Nanobody edits against a DsrE family protein

The target is a DsrE family protein from Leptospirillum: MACTTFSCGRAEHEPKKLVPRVLFMKTGILLSTHPEKGDARLVRSLVEEALKREDKVYLYLLDDATLYLRESWPNDLVDRGVHVYSCAYGAQNRKIYDSGKTTFCGLVVLTQLMEGCDRFVSFN

The starting nanobody, numbered sequentially along its chain, is: QVQLQESGGGLVQAGGSLRLSCAASGSIDSDDAVGWYRQAPGKQREFVAISLFGFTDYAGSVKGRFTISRDNAKNTVYLQMNSLEPEDTAVYYCNVSKNGRQYWGQGTQVTVSA

In silico complex, binder last:
């Protein structure tokens, strides 16, 4: 329906083109389960699929999943462009004070990810 | 790469106020997380405040006293600190999380005297 070529008119003299911004999908993932439950494998697979689609990917580590900060894979995801957030309170309660490459924050960030992402999946 | 420069730190008496600024060398979008963290001598760095998607979040110890704000047109992040207490004494670091990667400033010293 919307015609971008229509805005160009019939003369092809343009000093700059107004290219429509490509909207990348935002995929958010909440992981709150203990590492022994093994949900990390499913989360990492979901992240791989979202990265293949060129989504902006957000992962939030809550409660027992803050224990994953002791492992390398959350940092590896940050290196690949995933936005990884960790609950500061949950980590502190588990004596984890170094977020590594992840970003410590509070629960307001989680609620905003749930509202702002186009897809949101939780592992509870 | 984003380079960050904090300013506005200094010495202040308890009950006073300070406003920290953090200038970024690149653009900051609403999808970028911007935040403040602090580290007192001999302690671990701790979360203070973050802004993302136009919303803000705070550590419990500073809620109600500190306000994070951002001016995306100026690529600048602020931390307004009111009702300062000696336990707020720390080096304050600005952080921007852009495209999944974190960038840190060098820090600015805040000292609150009794």

All structures and binding effects here are model predictions, not experimental findings.

We begin with phenylalanine 55 to methionine and glutamine 102 to alanine, and predicted binding falls sharply. In the parent sequence, CDR2's Phe55 rests on target Gln112, while CDR3's Gln102 hydrogen-bonds to target Thr103 and the backbone of Lys101 and Thr102. Alanine has no polar side chain to offer, but the variant cannot be placed reliably, so neither edit can be singled out.

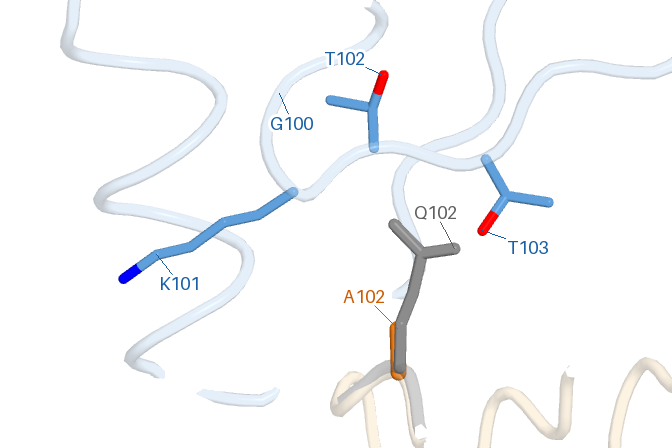
Glutamine 102 to alanine near target Lys101, Thr102 and Thr103, with the old side chain gray, the new one orange and the target blue. Each close-up shows one of several predicted models, with close polar atoms joined by dashes; the text counts only contacts that most of the models share.

Next, leucine 52 to lysine and phenylalanine 53 to leucine: the predicted advantage goes heavily to the parent sequence. There, these CDR2 residues cover target Tyr85, Tyr58, Gln112 and Leu113. No dependable complex emerges, perhaps because a charge and a smaller side chain suit this largely hydrophobic patch poorly.

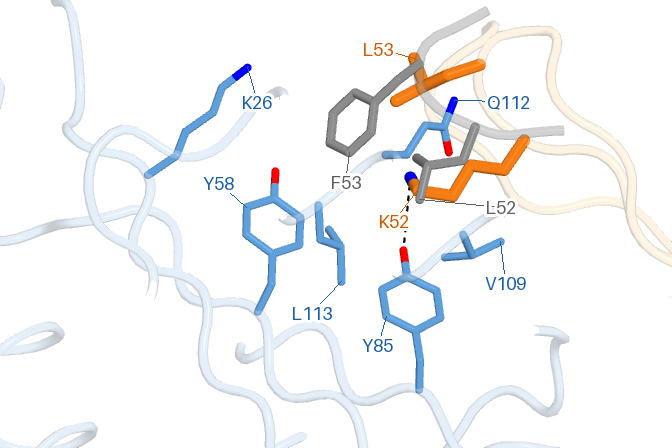
Leucine 52 to lysine and phenylalanine 53 to leucine near target Tyr58, Tyr85, Gln112 and Leu113.

With aspartate 31 to serine and phenylalanine 55 to tyrosine, predicted affinity worsens greatly. CDR1's Asp31 forms salt bridges with target Lys26 and Lys56, which serine cannot do, and tyrosine adds a hydroxyl to the ring beside target Gln112. Again the placement is uncertain, so new contacts cannot be read.

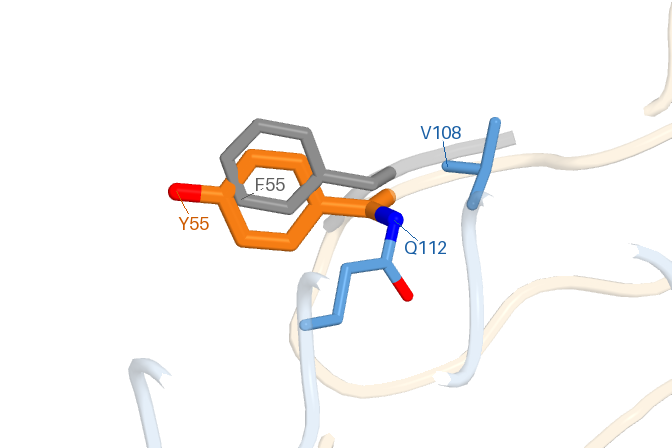
Phenylalanine 55 to tyrosine near target Val108 and Gln112.

After serine 97 to glutamate and glycine 100 to alanine, the modelled interface is plausibly far more stable. Both CDR3 positions previously only grazed the target. Now Glu97 reaches and hydrogen-bonds to target His83, while Ala100 settles against target Gly81 and His83. Both may contribute, and this design becomes the parent sequence.

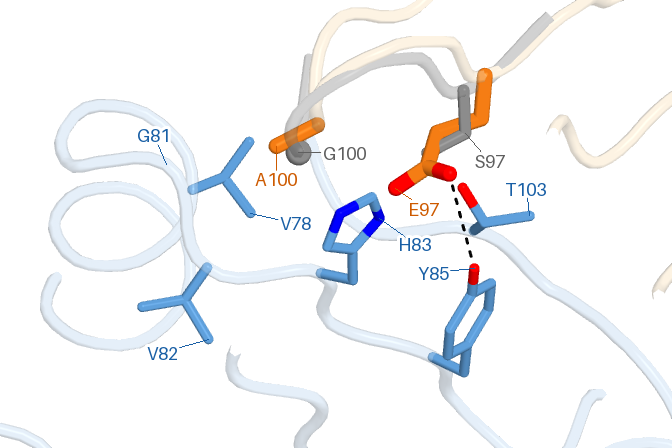
Serine 97 to glutamate and glycine 100 to alanine near target Gly81, His83 and Tyr85.

With isoleucine 50 to methionine and leucine 52 to methionine, the predicted interaction loses much of its strength. Met50 extends from target Cys105 to Tyr85 and Val109, and Met52 adds target Tyr58. However, binder Asp57 loses its hydrogen bond to the backbone of target Leu107, so the longer chains may be displacing CDR2.

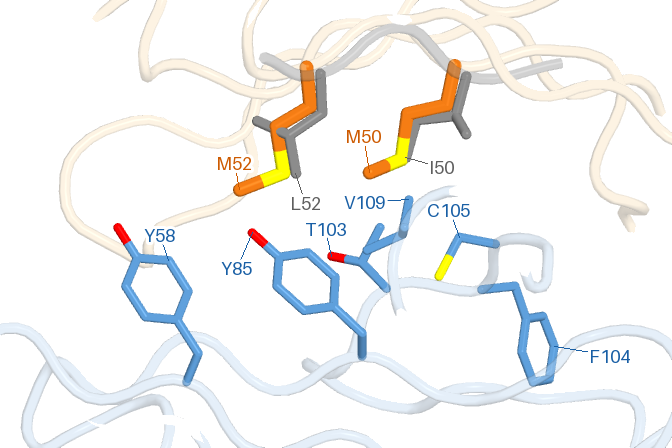
Isoleucine 50 and leucine 52, each to methionine, near target Tyr58, Tyr85, Cys105 and Val109.

Against the parent sequence, aspartate 31 to glutamate and alanine 33 to tyrosine are predicted to make a much poorer binder. In CDR1, Glu31 forms salt bridges with target Lys26 and Lys56, where Asp31 now only brushes Lys56. Tyr33 reaches target Thr103, whereas alanine had no lasting contact. Meanwhile the framework suffers: Gln44 leaves target Tyr97, and Phe47 leaves target Ala88 and Phe104.

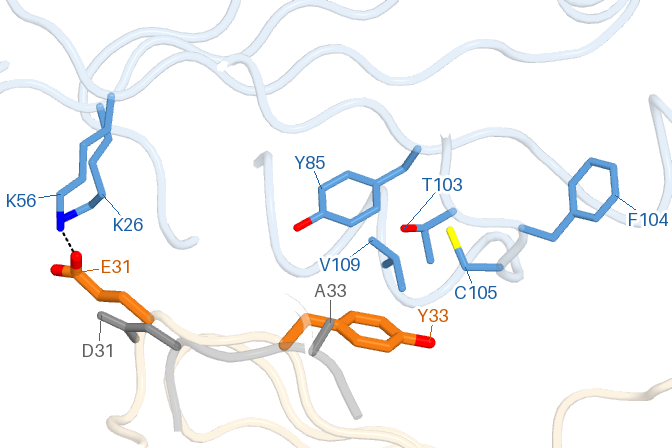
Aspartate 31 to glutamate and alanine 33 to tyrosine near target Lys26, Lys56 and Thr103.

Take leucine 52 to proline and asparagine 99 to histidine: predicted binding drops steeply. Pro52 trades target Tyr85 for Val109, and His99 gives up asparagine's faint touch on target His83. Binder Asp57 shifts its backbone bonding from target Leu107 to Val109, suggesting that rigid proline reshapes the loop.

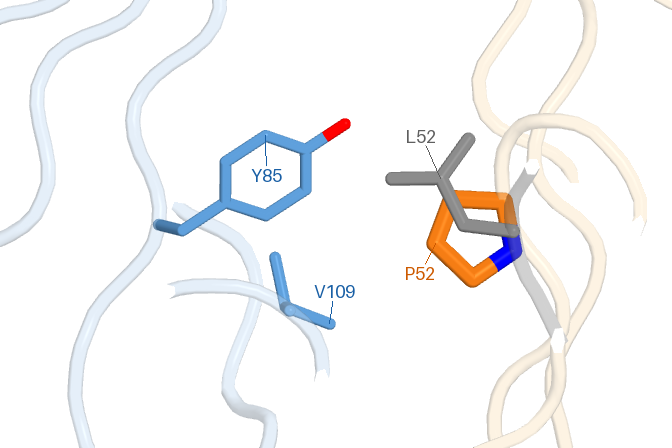
Leucine 52 to proline near target Tyr85 and Val109.

Setting leucine 52 to phenylalanine and glutamate 97 to leucine against the parent sequence, the prediction strongly favors the parent. Phe52 moves from target Tyr85 to Val109, Gln112 and Leu113. Leu97 lies against target Tyr85 but cannot hydrogen-bond to His83. Binder Asp57 and Gln102 also lose bonds, to target Gly106 and Thr103 respectively.

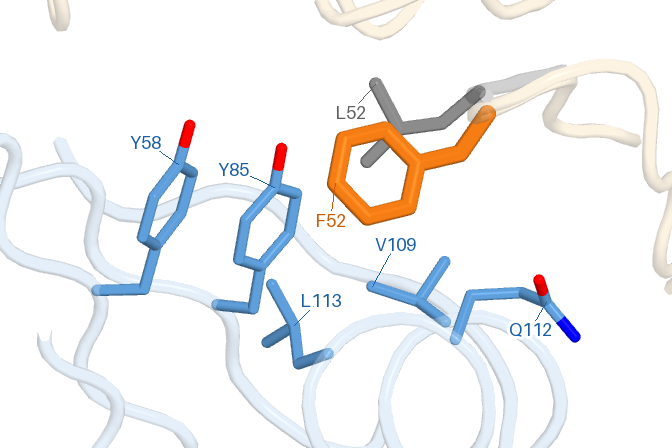
Leucine 52 to phenylalanine near target Tyr85, Val109, Gln112 and Leu113.

With leucine 52 to isoleucine and aspartate 57 to glutamate, predicted affinity worsens. Ile52 still meets target Tyr85, and Glu57 still bonds to the backbone of target Gly106, Leu107 and Val108. The contacts do not explain this loss.

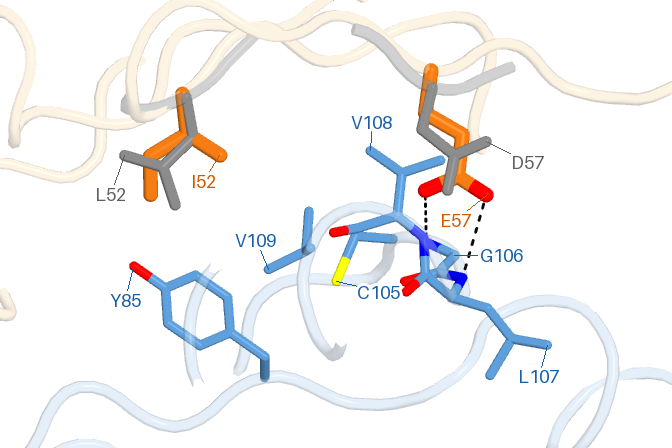
Leucine 52 to isoleucine and aspartate 57 to glutamate near target Tyr85, Gly106, Leu107 and Val108.

After phenylalanine 55 to tyrosine and glutamate 97 to threonine, the modelled interface is plausibly less stable. Tyr55 keeps the contact with target Gln112. The shorter Thr97 abandons target His83 and bonds to Thr103, which binder Gln102 stops doing. Losing the link to His83 is a likely cost.

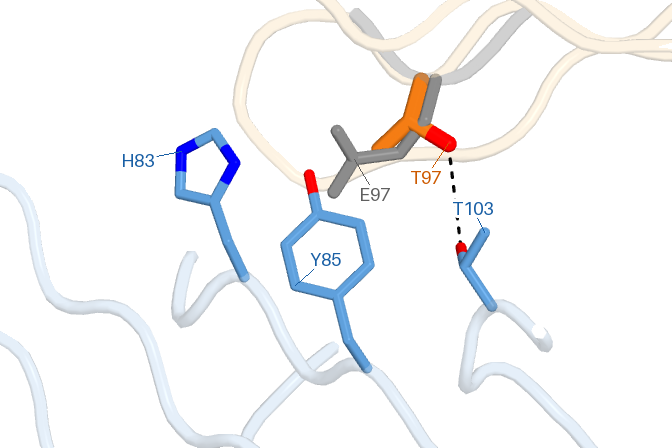
Glutamate 97 to threonine near target His83, Tyr85 and Thr103.

With leucine 52 to phenylalanine and phenylalanine 55 to leucine, the predicted interaction keeps roughly its strength, and the parent sequence stays. Phe52 again leaves target Tyr85 for Val109, Gln112 and Leu113, while Leu55 holds target Gln112 and adds Val108. This points to Leu97 as the trouble in the earlier Phe52 design, although Leu55 could be compensating here.

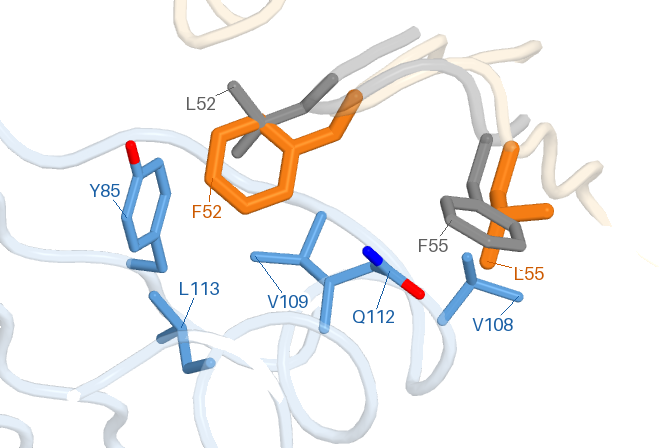
Leucine 52 to phenylalanine and phenylalanine 55 to leucine near target Val108, Val109, Gln112 and Leu113.

Alanine 33 to threonine and aspartate 57 to glutamine are predicted to leave a far poorer binder. Thr33 gains a hydrogen bond to target Tyr85, but neutral Gln57 keeps the backbone bond to target Val108 while losing those to Gly106 and Leu107. A carboxylate probably suits this helix start better. Binder Phe47 also slips off target Ala88 and Phe104.

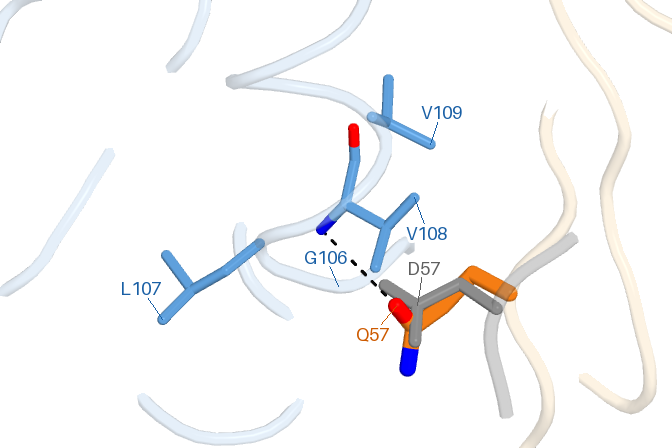
Aspartate 57 to glutamine near target Gly106, Leu107 and Val108.

For leucine 52 to methionine and alanine 100 to serine, predicted binding goes down. Met52 stays on target Tyr85, and Ser100 keeps target Gly81 and His83 while adding a hydrogen bond to the Val78 backbone. The contacts offer no clear reason for the decline.

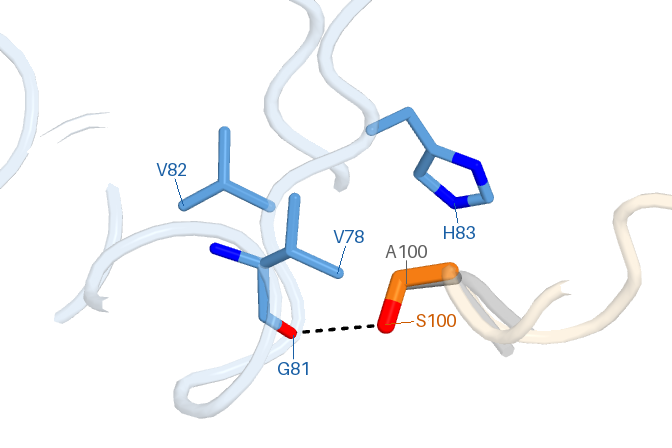
Alanine 100 to serine near target Val78, Gly81 and His83.

Compare alanine 33 to tyrosine and asparagine 99 to glutamine with the parent sequence, and the predicted advantage lies firmly with the parent. Tyr33 only skims target Tyr85 and Val109, and Gln99, like asparagine, hardly meets target His83. Binder Phe47 loses target Ala88, Phe104 and Cys105. Every enlargement at position 33 has coincided with Phe47 losing contacts, suggesting that bulk there pries the framework away.

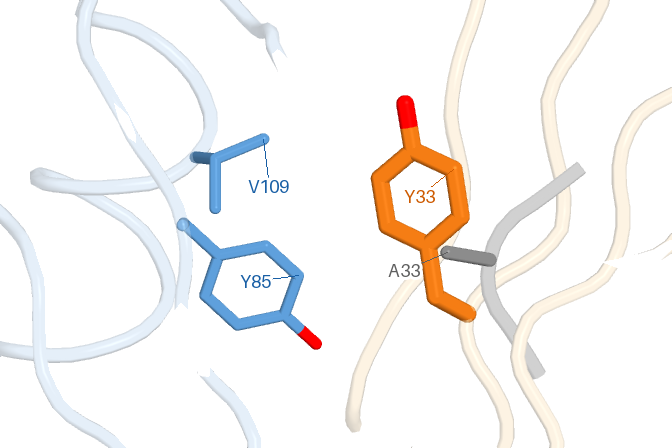
Alanine 33 to tyrosine near target Tyr85 and Val109.

With leucine 52 to alanine and threonine 56 to glutamate, predicted affinity improves. Ala52 gives up target Tyr85 and just brushes Val109, and Glu56, like threonine, scarcely touches target Val108. Their neighbors gain: binder Ile50 meets target Val109, and binder Phe53 meets target Gln112. Alanine may let CDR2 settle closer, though its effect is not isolated. Both edits join the parent sequence.

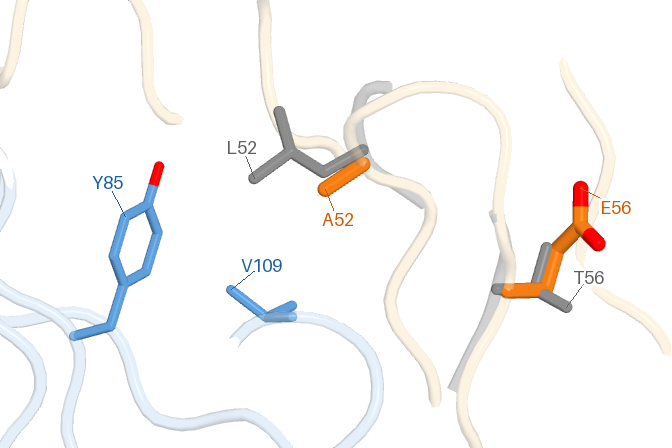
Leucine 52 to alanine and threonine 56 to glutamate near target Tyr85 and Val109.

After phenylalanine 55 to threonine and glutamine 102 to asparagine, the modelled interface is plausibly more stable. Thr55 retains the ring's contacts with target Val108 and Gln112. Asn102 keeps hydrogen bonds to target Lys101 and Thr103 but drops Thr102. Binder Phe53 spreads onto target Tyr85 and Val109, perhaps outweighing the packing lost by binder Tyr37 and Ile50. Both edits are kept.

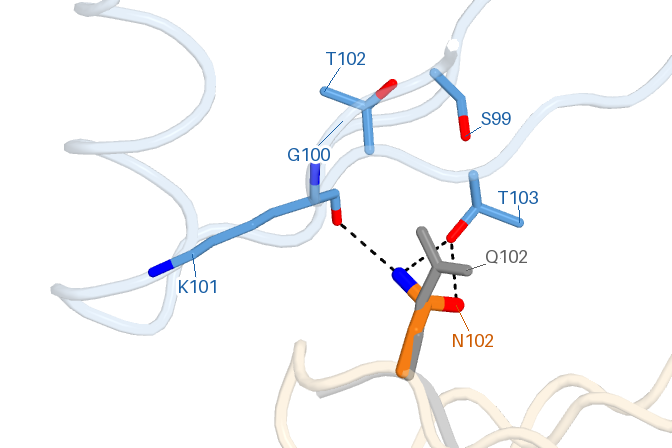
Glutamine 102 to asparagine near target Lys101, Thr102 and Thr103.

That gives the best design overall, with a confidently modelled interface and much stronger predicted binding than the start: QVQLQESGGGLVQAGGSLRLSCAASGSIDSDDAVGWYRQAPGKQREFVAISAFGTEDYAGSVKGRFTISRDNAKNTVYLQMNSLEPEDTAVYYCNVEKNARNYWGQGTQVTVSA

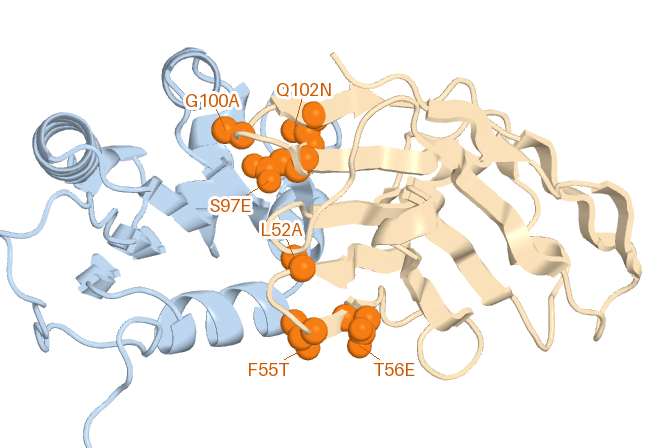
The final complex, with the target pale blue, the binder pale orange and side chains that differ from the start as orange spheres.

So what does this target want? The predictions favor a hydrophobic core, with binder Phe53 across target Tyr58, Tyr85, Val109, Gln112 and Leu113, Ile50 on target Cys105, and Phe47 on target Ala88, Phe104 and Cys105. Beside that core, small side chains at binder positions 52 and 55 fit well.

They also favor well-placed polar groups: binder Asp57 against the target backbone from Gly106 to Val108, and Glu97 reaching target His83 and Tyr85, with a compact Ala100 nearby. Binder Asn102 bonds to target Lys101 and Thr103, and Tyr37 to the backbone of target Phe104. Binder Asp31 and Arg101 form salt bridges with target Lys56 and Asp79.

Since the edits come in pairs, individual credit remains an inference. Still, the predictions argue against enlarging binder Ala33, replacing Asp57 or Glu97, or buying new contacts at the cost of Phe47's hold on the target.